# A nanobody against a DUF2190 domain-containing protein

This site on the DUF2190 domain-containing protein mixes aliphatic side chains and prolines with hydroxyls, amides and an aspartate, spread over strands and loops. A binder has to cover the nonpolar patches while leaving the neighboring polar groups with hydrogen-bond partners or access to water.

Target sequence: MPIQTSYSENIRAGVPGAIVDMIPKTLISRTVEDAAGIAFGLPVYQGAADKGVTATAGTAADFVGFTVLDRSVAVDSQFSQYESARIMTKGAIWITAPAAVAAGDAVVIGGVTIPDARYDTSAAANQIVQVRLG

Starting nanobody (VHH): QGQLVESGGGLVQPGGSLRLSCADAGDLFRFYSMAWYRQAPGKERELVARIDPDGKTYYADFVKGRFTISRDNAKSTLYLQMNSLKPEDTAMYYCARELMAGDTILSTYWGQGTRVTVSA

A model of the two together, with the target as the first chain:
């Protein structure tokens, strides 16, 4: 007997780092190097260690993926330094728009054009927006 | 752009106190770094204090323990408790919602500001 009391779809559609369901995806694990931690829904780049990542912008060639929302973290809304972060390398993800953007636009964050990425929705700066990656 | 609403500014004597508030109507507040900035006439806007989503705080040197930034994620509200106010604290005070990558600000959404005047 099914019981329908869930509103889980709102969380995934409305928060930074939430995965867009029903789209093929690839997730990897990487170690956060930043002392300040890394929030969800941000691009990350190859860090100093082979399995390390940093939110400090590198070149497009250093781009690894986007941090994915994870409720198992020690601090409520980010991955802390040295935590294992879930990173999306292919799929679709909600992020906070860094500028006013339109669906189909290239994704430029912190001066870096993110390889193989485009916006799937439109948003004003600082509003939630969907990115298709890979 | 009425998503950030500051309040609590006013006229106060030197040595007095004020508490500024900034309400964010959205339920995404807890995911952002929040900050207070100020701008005196003829000067550039400057950071006063920042608080990240996990509650870690950062203060400008001129604050010298006089101001305390805090946040209430349940109420989506940012605060600045300002004690021992001096005439040089006179400025417009702006609430800011900041998208941060490490120590880099990627974008900022500004409130309209609240005026603080400190004079005898």
């Amino acid at each position: 007997m099914p019981i329908q009391t869930s509103y889980s779809e709102n969380i995934r559609a409305g928060v930074p780092g939430a995965i867009v369901d029903m789209i093929p995806k690839t997730l990897i694990s990487r170690t956060v190097e930043d002392a300040a931690g890394i929030a969800f829904g941000l691009p990350v780049y190859q860090g100093a260690a082979d399995k390390g990542v940093t939110a400090t912008a590198g070149t497009a060639a250093d781009f690894v993926g986007f941090t994915v929302l994870d409720r198992s973290v020690a601090v409520d809304s980010q991955f802390s330094q040295y935590e294992s972060a879930r990173i999306m390398t292919k799929g679709a993800i909600w992020i906070t728009a860094p500028a006013a953007v339109a669906a189909g636009d290239a994704v430029v964050i912190g001066g870096v054009t993110i390889p193989d990425a485009r916006y799937d929705t439109s948003a004003a700066a600082n509003q939630i927006v969907q990115v298709r990656l890979g | 752009q009425g998503q950030l609403v500051e309040s609590g500014g006013g006229l106060v004597q030197p040595g007095g106190s004020l508490r500024l508030s900034c309400a964010d109507a959205g339920d995404l507040f807890r995911f952002y770094s929040m900050a207070w900035y100020r701008q005196a006439p003829g000067k550039e806007r400057e950071l006063v204090a920042r608080i990240d989503p996990d509650g870690k705080t950062y203060y400008a040197d001129f604050v010298k323990g006089r101001f305390t930034i805090s946040r209430d994620n349940a109420k989506s509200t940012l605060y600045l408790q300002m004690n021992s106010l001096k005439p040089e604290d006179t400025a417009m005070y702006y609430c800011a919602r900041e998208l941060m990558a490490g120590d880099t600000i990627l974008s900022t959404y500004w409130g309209q500001g609240t005026r603080v005047t400190v004079s005898a």

The structures here are modeled rather than measured, so read every effect on binding as a prediction. Residues are numbered sequentially along each chain, not by an antibody scheme. Each variant edits the incumbent, the best binder design so far.

At the start, the binder's CDR1 lies against target Val15, Pro16, Ser77 and Thr96. CDR2 meets the target loop around Val75 and Gln78, while CDR3 covers target Thr96, Pro98, Ile109 and Asn126.

## CDR3 and the edge of CDR1

Think of L99W as a predicted downgrade to binding in the starting design. Binder Leu99 rests against target Thr96 and Pro98, whereas the variant with the larger indole ring cannot be placed reliably on the target. With no new contacts to inspect, the cause stays open, and the incumbent is unchanged.

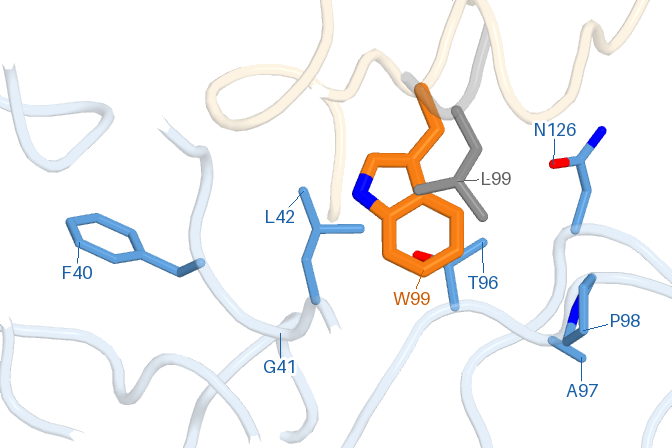
L99W near target Leu42, Thr96 and Pro98, with the old side chain in gray, the new one in orange and target residues in blue. Dashes in these pictures mark polar contacts in a single prediction; a bond that most other predictions lack is treated as absent in the text.

For this binder, L28T with S107G is predicted to be roughly binding-neutral. Binder Thr28 keeps the leucine's contact with target Val15 and adds Pro16, while binder Phe31 picks up target Leu69. Binder Gly107 only grazes target Pro98 and Asn126, giving up the serine's packing on the former and hydrogen bond to the latter. The gains and losses may cancel, and neither edit is carried forward.

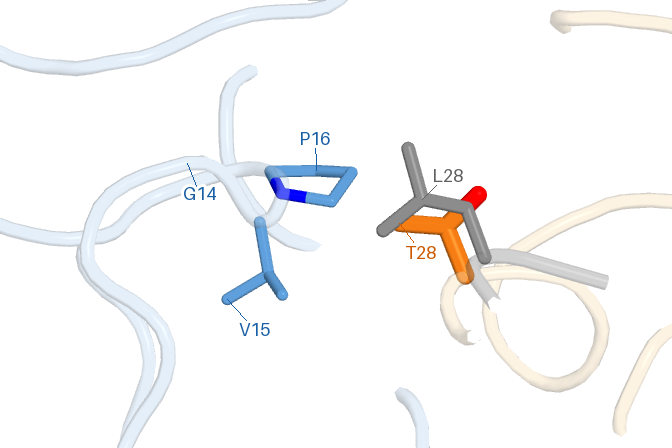
L28T beside target Gly14, Val15 and Pro16.

For binding to the target, Y109W is predicted to be harmful. Binder Tyr109 lies against target Asn126, and the tryptophan variant has no dependable bound arrangement. A phenol may fit beside that amide more easily than a wider indole does. Tyr109 stays.

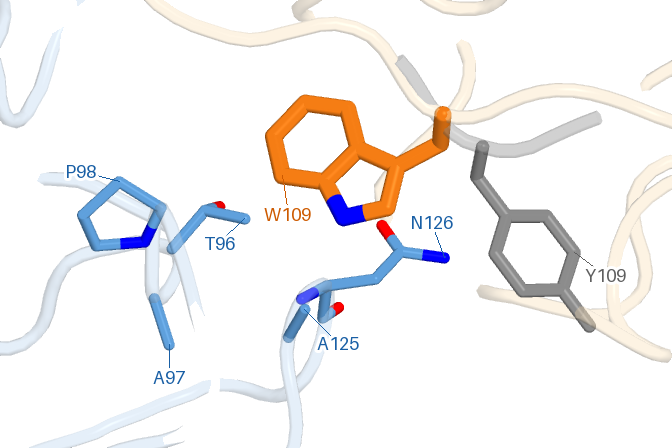
Y109W with target Pro98, Ala125 and Asn126.

Think of L28R with L106D as an expected downgrade to binding. In the incumbent, binder Leu28 touches target Val15 and binder Leu106 touches target Ile109; the variant's placement is uncertain. Both edits put a charge where a leucine meets hydrocarbon, which could carry a desolvation cost, but their effects cannot be separated. Both leucines remain.

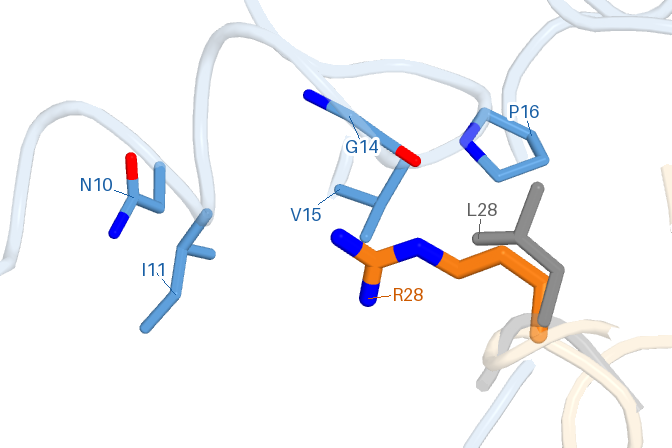
L28R overlaid on the incumbent's pose, near target Ile11, Val15 and Pro16.

For this binder, G102N hinders modeled binding. Binder Gly102 only brushes target Asp34 and Ala55, and the asparagine variant yields no trustworthy complex. Such light contacts do not explain the loss, though CDR3 may rely on backbone angles that glycine adopts easily. The glycine is kept.

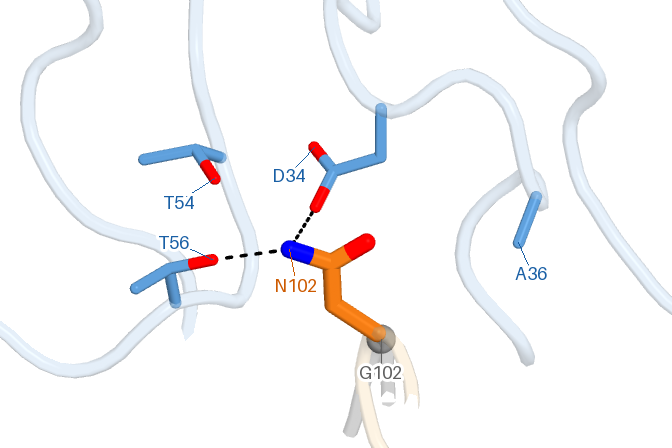
G102N near target Asp34, Ala36, Thr54 and Thr56.

For binding to the target, L99F is computed to be harmful. Binder Leu99 again gives way to an aromatic ring, and no well-defined interface replaces its contacts with target Thr96 and Pro98. In the starting design, leucine thus outranks both aromatics, for reasons the contacts do not reveal. The incumbent holds.

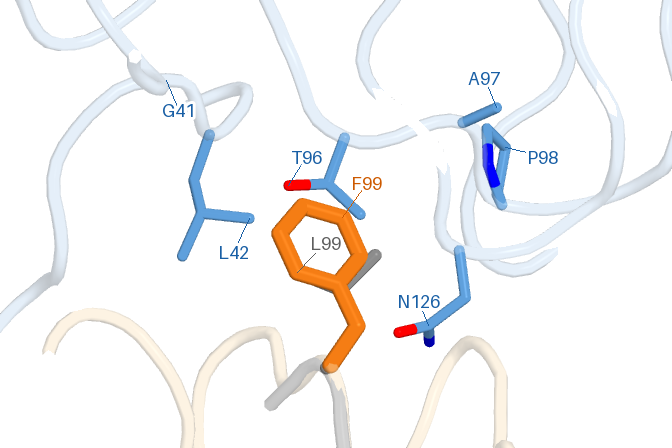
L99F overlaid on the incumbent's pose, with target Leu42, Thr96 and Pro98.

## Polar contacts in CDR2 and at the base of CDR3

Think of D54Y as a downgrade to predicted binding. Binder Asp54 sits against target Val75 and hydrogen-bonds to target Gln78, while the tyrosine variant finds no convincing position. A bulky ring may be hard to accommodate beside this target loop. The edit is dropped.

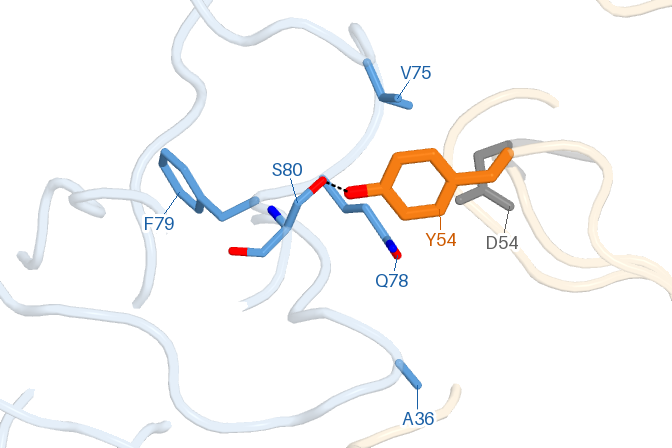
D54Y beside target Val75, Gln78 and Phe79.

For this binder, R97H is expected to hinder binding. Binder Arg97 hydrogen-bonds to target Asn126, and with histidine the complex is too uncertain to interpret. Histidine can also form hydrogen bonds, but it is shorter and may not span the distance. Arg97 is retained.

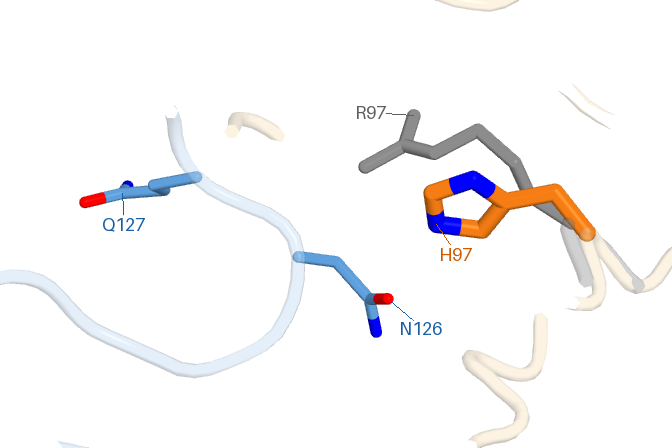
R97H with target Asn126 and Gln127.

## The CDR1 aromatics and the flanks of CDR3

For binding to the target, F31L with T108N is modeled as harmful. Binder Phe31 nestles against target Val15, Pro16 and Ser77, whereas binder Thr108 hardly reaches target Asn126. The variant has no reliable bound geometry. Leucine may cover this patch less well than a flat ring, although the asparagine could also contribute. Neither edit is kept.

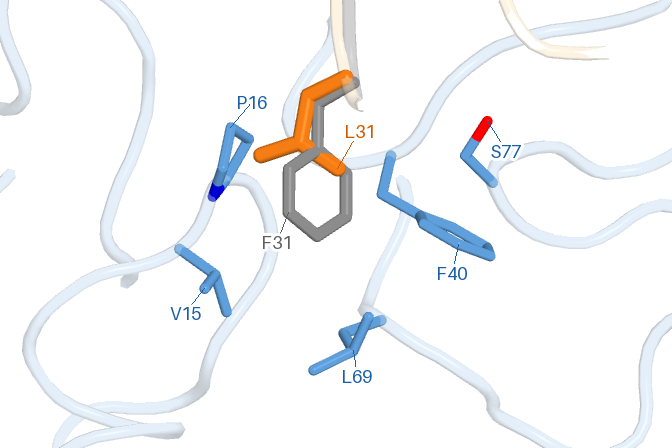
F31L overlaid on the incumbent's pose, among target Val15, Pro16, Phe40, Leu69 and Ser77.

Think of A101F with L106Y as a computed downgrade to binding. Binder Ala101 lightly touches target Leu42 and Ala55, and binder Leu106 leans on target Ile109. With both enlarged, the model cannot settle on a placement. Crowding at either position is plausible, and the incumbent stands.

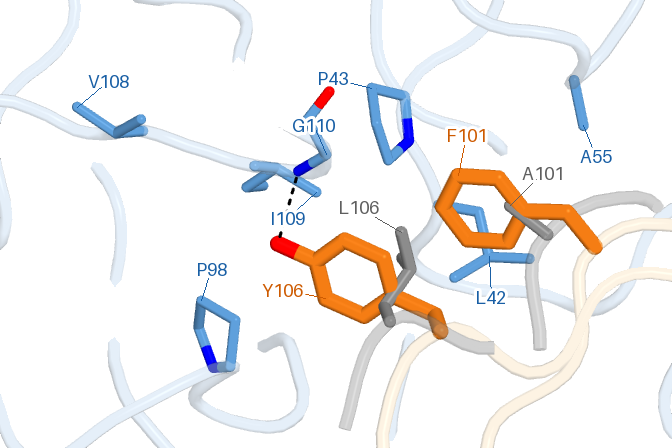
A101F and L106Y near target Leu42, Ala55, Pro98 and Ile109.

For this binder, Y32D is predicted to hinder binding. Binder Tyr32 both presses against target Thr96 and hydrogen-bonds to it, which suits a residue bearing a methyl and a hydroxyl. The variant gives no credible complex. Aspartate probably lacks the reach and nonpolar surface for this double role, so Tyr32 stays.

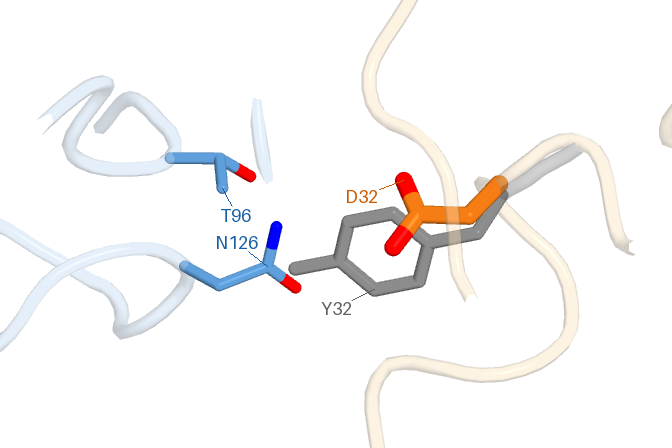
Y32D overlaid on the incumbent's pose, with target Thr96 and Asn126.

For binding to the target, F31G with R97S is expected to be harmful. The binder loses the ring that covers target Val15, Pro16 and Ser77, along with the long side chain that reaches target Asn126, and no new contacts can be assigned with confidence. Either loss might be enough to account for the result. Both edits are discarded.

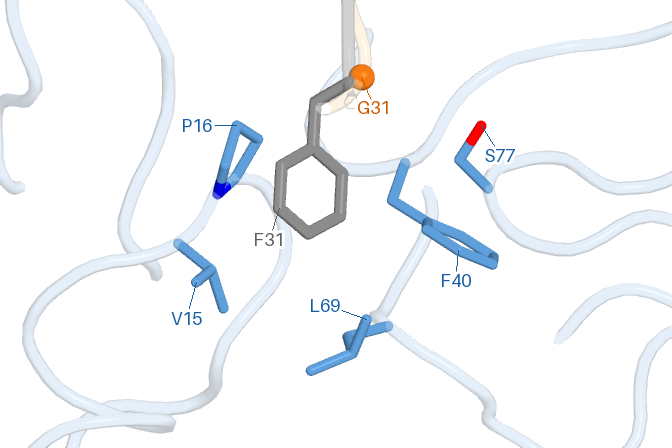
F31G overlaid on the incumbent's pose, near target Val15, Pro16, Leu69 and Ser77.

## CDR2 and the nonpolar face of CDR3

Think of D54G as a large predicted upgrade to binding. Binder Gly54 gives up the aspartate's contact with target Val75 and its hydrogen bond to Gln78, and merely skims target Asp76 and Gln78. Elsewhere, binder Phe31 gains contact with target Leu69, but that also occurs in the neutral L28T and S107G variant, so it is unlikely to be the whole explanation.

Removing a carboxylate near target Asp76 may relieve repulsion or a desolvation cost. Tyrosine also removes the charge and fares worse, however, which suggests that small size matters in letting the loops settle. This variant becomes the incumbent.

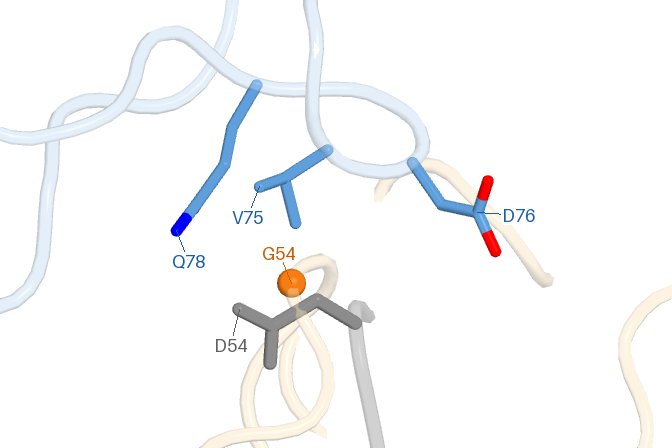
D54G beside target Val75, Asp76 and Gln78.

For this binder, now carrying Gly54, L99W helps predicted binding. Where binder Leu99 meets target Thr96 and Pro98, Trp99 spreads across target Pro16, Ala39, Gly41, Leu42 and Thr96. Binder Ser107 also gains a hydrogen bond to the backbone of target Ala97 and closer contact with target Asn126. The broad indole plausibly buries more nonpolar surface than leucine can.

The same edit ranks worse when the binder has Asp54, so its value depends on a residue in another loop. One reading is that a smaller residue in CDR2 lets the nanobody seat itself with room for the ring. Trp99 joins Gly54 in the incumbent.

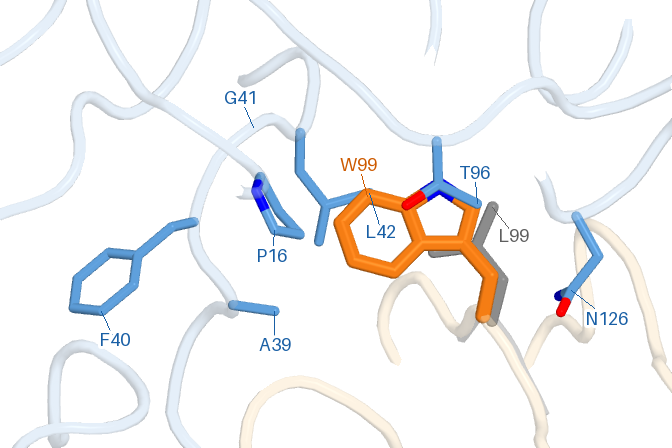
L99W among target Pro16, Ala39, Gly41, Leu42 and Thr96.

For binding to the target, P53L with G54S is predicted to be beneficial. Binder Leu53 lies against target Ser77 and Gln78, as the proline does, and binder Ser54, like the glycine in the incumbent, makes only glancing contact with target Val75 and Gln78. Farther away, binder Arg97 gains a hydrogen bond to the backbone of target Asn126.

The local contacts do not explain the gain. Replacing proline and glycine changes the conformations open to CDR2 and may adjust how the whole binder sits, but neither edit can be credited alone. Both are carried forward.

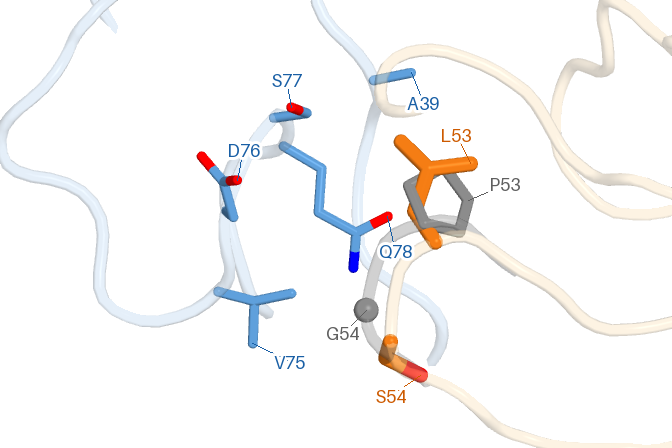
P53L and G54S beside target Val75, Asp76, Ser77 and Gln78.

## The whole interface

The best design of the series differs from the start by P53L, D54S and L99W. It ranks far above the start in predicted binding, and its interface is modeled with confidence.

Final sequence: QGQLVESGGGLVQPGGSLRLSCADAGDLFRFYSMAWYRQAPGKERELVARIDLSGKTYYADFVKGRFTISRDNAKSTLYLQMNSLKPEDTAMYYCAREWMAGDTILSTYWGQGTRVTVSA

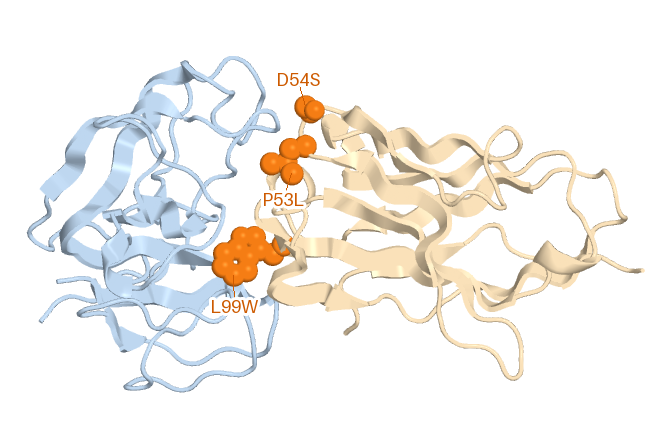
The final complex, with the target in pale blue, the binder in pale orange and the side chains changed by P53L, D54S and L99W as orange spheres.

The predictions favor aromatic cover for the target's nonpolar surface. Binder Phe31 lies against target Val15, Pro16, Phe40, Leu69 and Ser77, and binder Tyr32 supplies both packing and a hydrogen bond at target Thr96. In the final model, binder Trp99 contacts target Leu42, Thr96, Ala97, Pro98 and Ile109, a shift from the preceding incumbent that leaves the ring's exact placement less certain. Aliphatic residues complete the cover, with binder Leu28 on target Val15 and Ile128, binder Ala101 on target Leu42, and binder Leu106 on target Ile109.

Around target Asn126, the favored arrangement is a long hydrogen-bond donor at binder Arg97, a small hydroxyl at binder Ser107 and a ring at binder Tyr109, although Ser107 can be lost at no net predicted cost alongside L28T. At the target loop from Val75 to Gln78, the models prefer a small, uncharged residue at binder position 54, with Ser54 next to Leu53 the best combination tried. Binder Arg30 forms a salt bridge with target Asp76 in that loop.

The predictions disfavor aspartate or tyrosine at binder position 54, as well as Y32D, R97H, G102N and Y109W. Paired edits also argue, less directly, against shrinking binder Phe31, putting charges at binder positions 28 and 106, or placing aromatics at both 101 and 106. Tryptophan at binder position 99 is favored here only once Asp54 has given way to a smaller residue, so an edit that ranks poorly in one design can be worth retesting after another loop changes.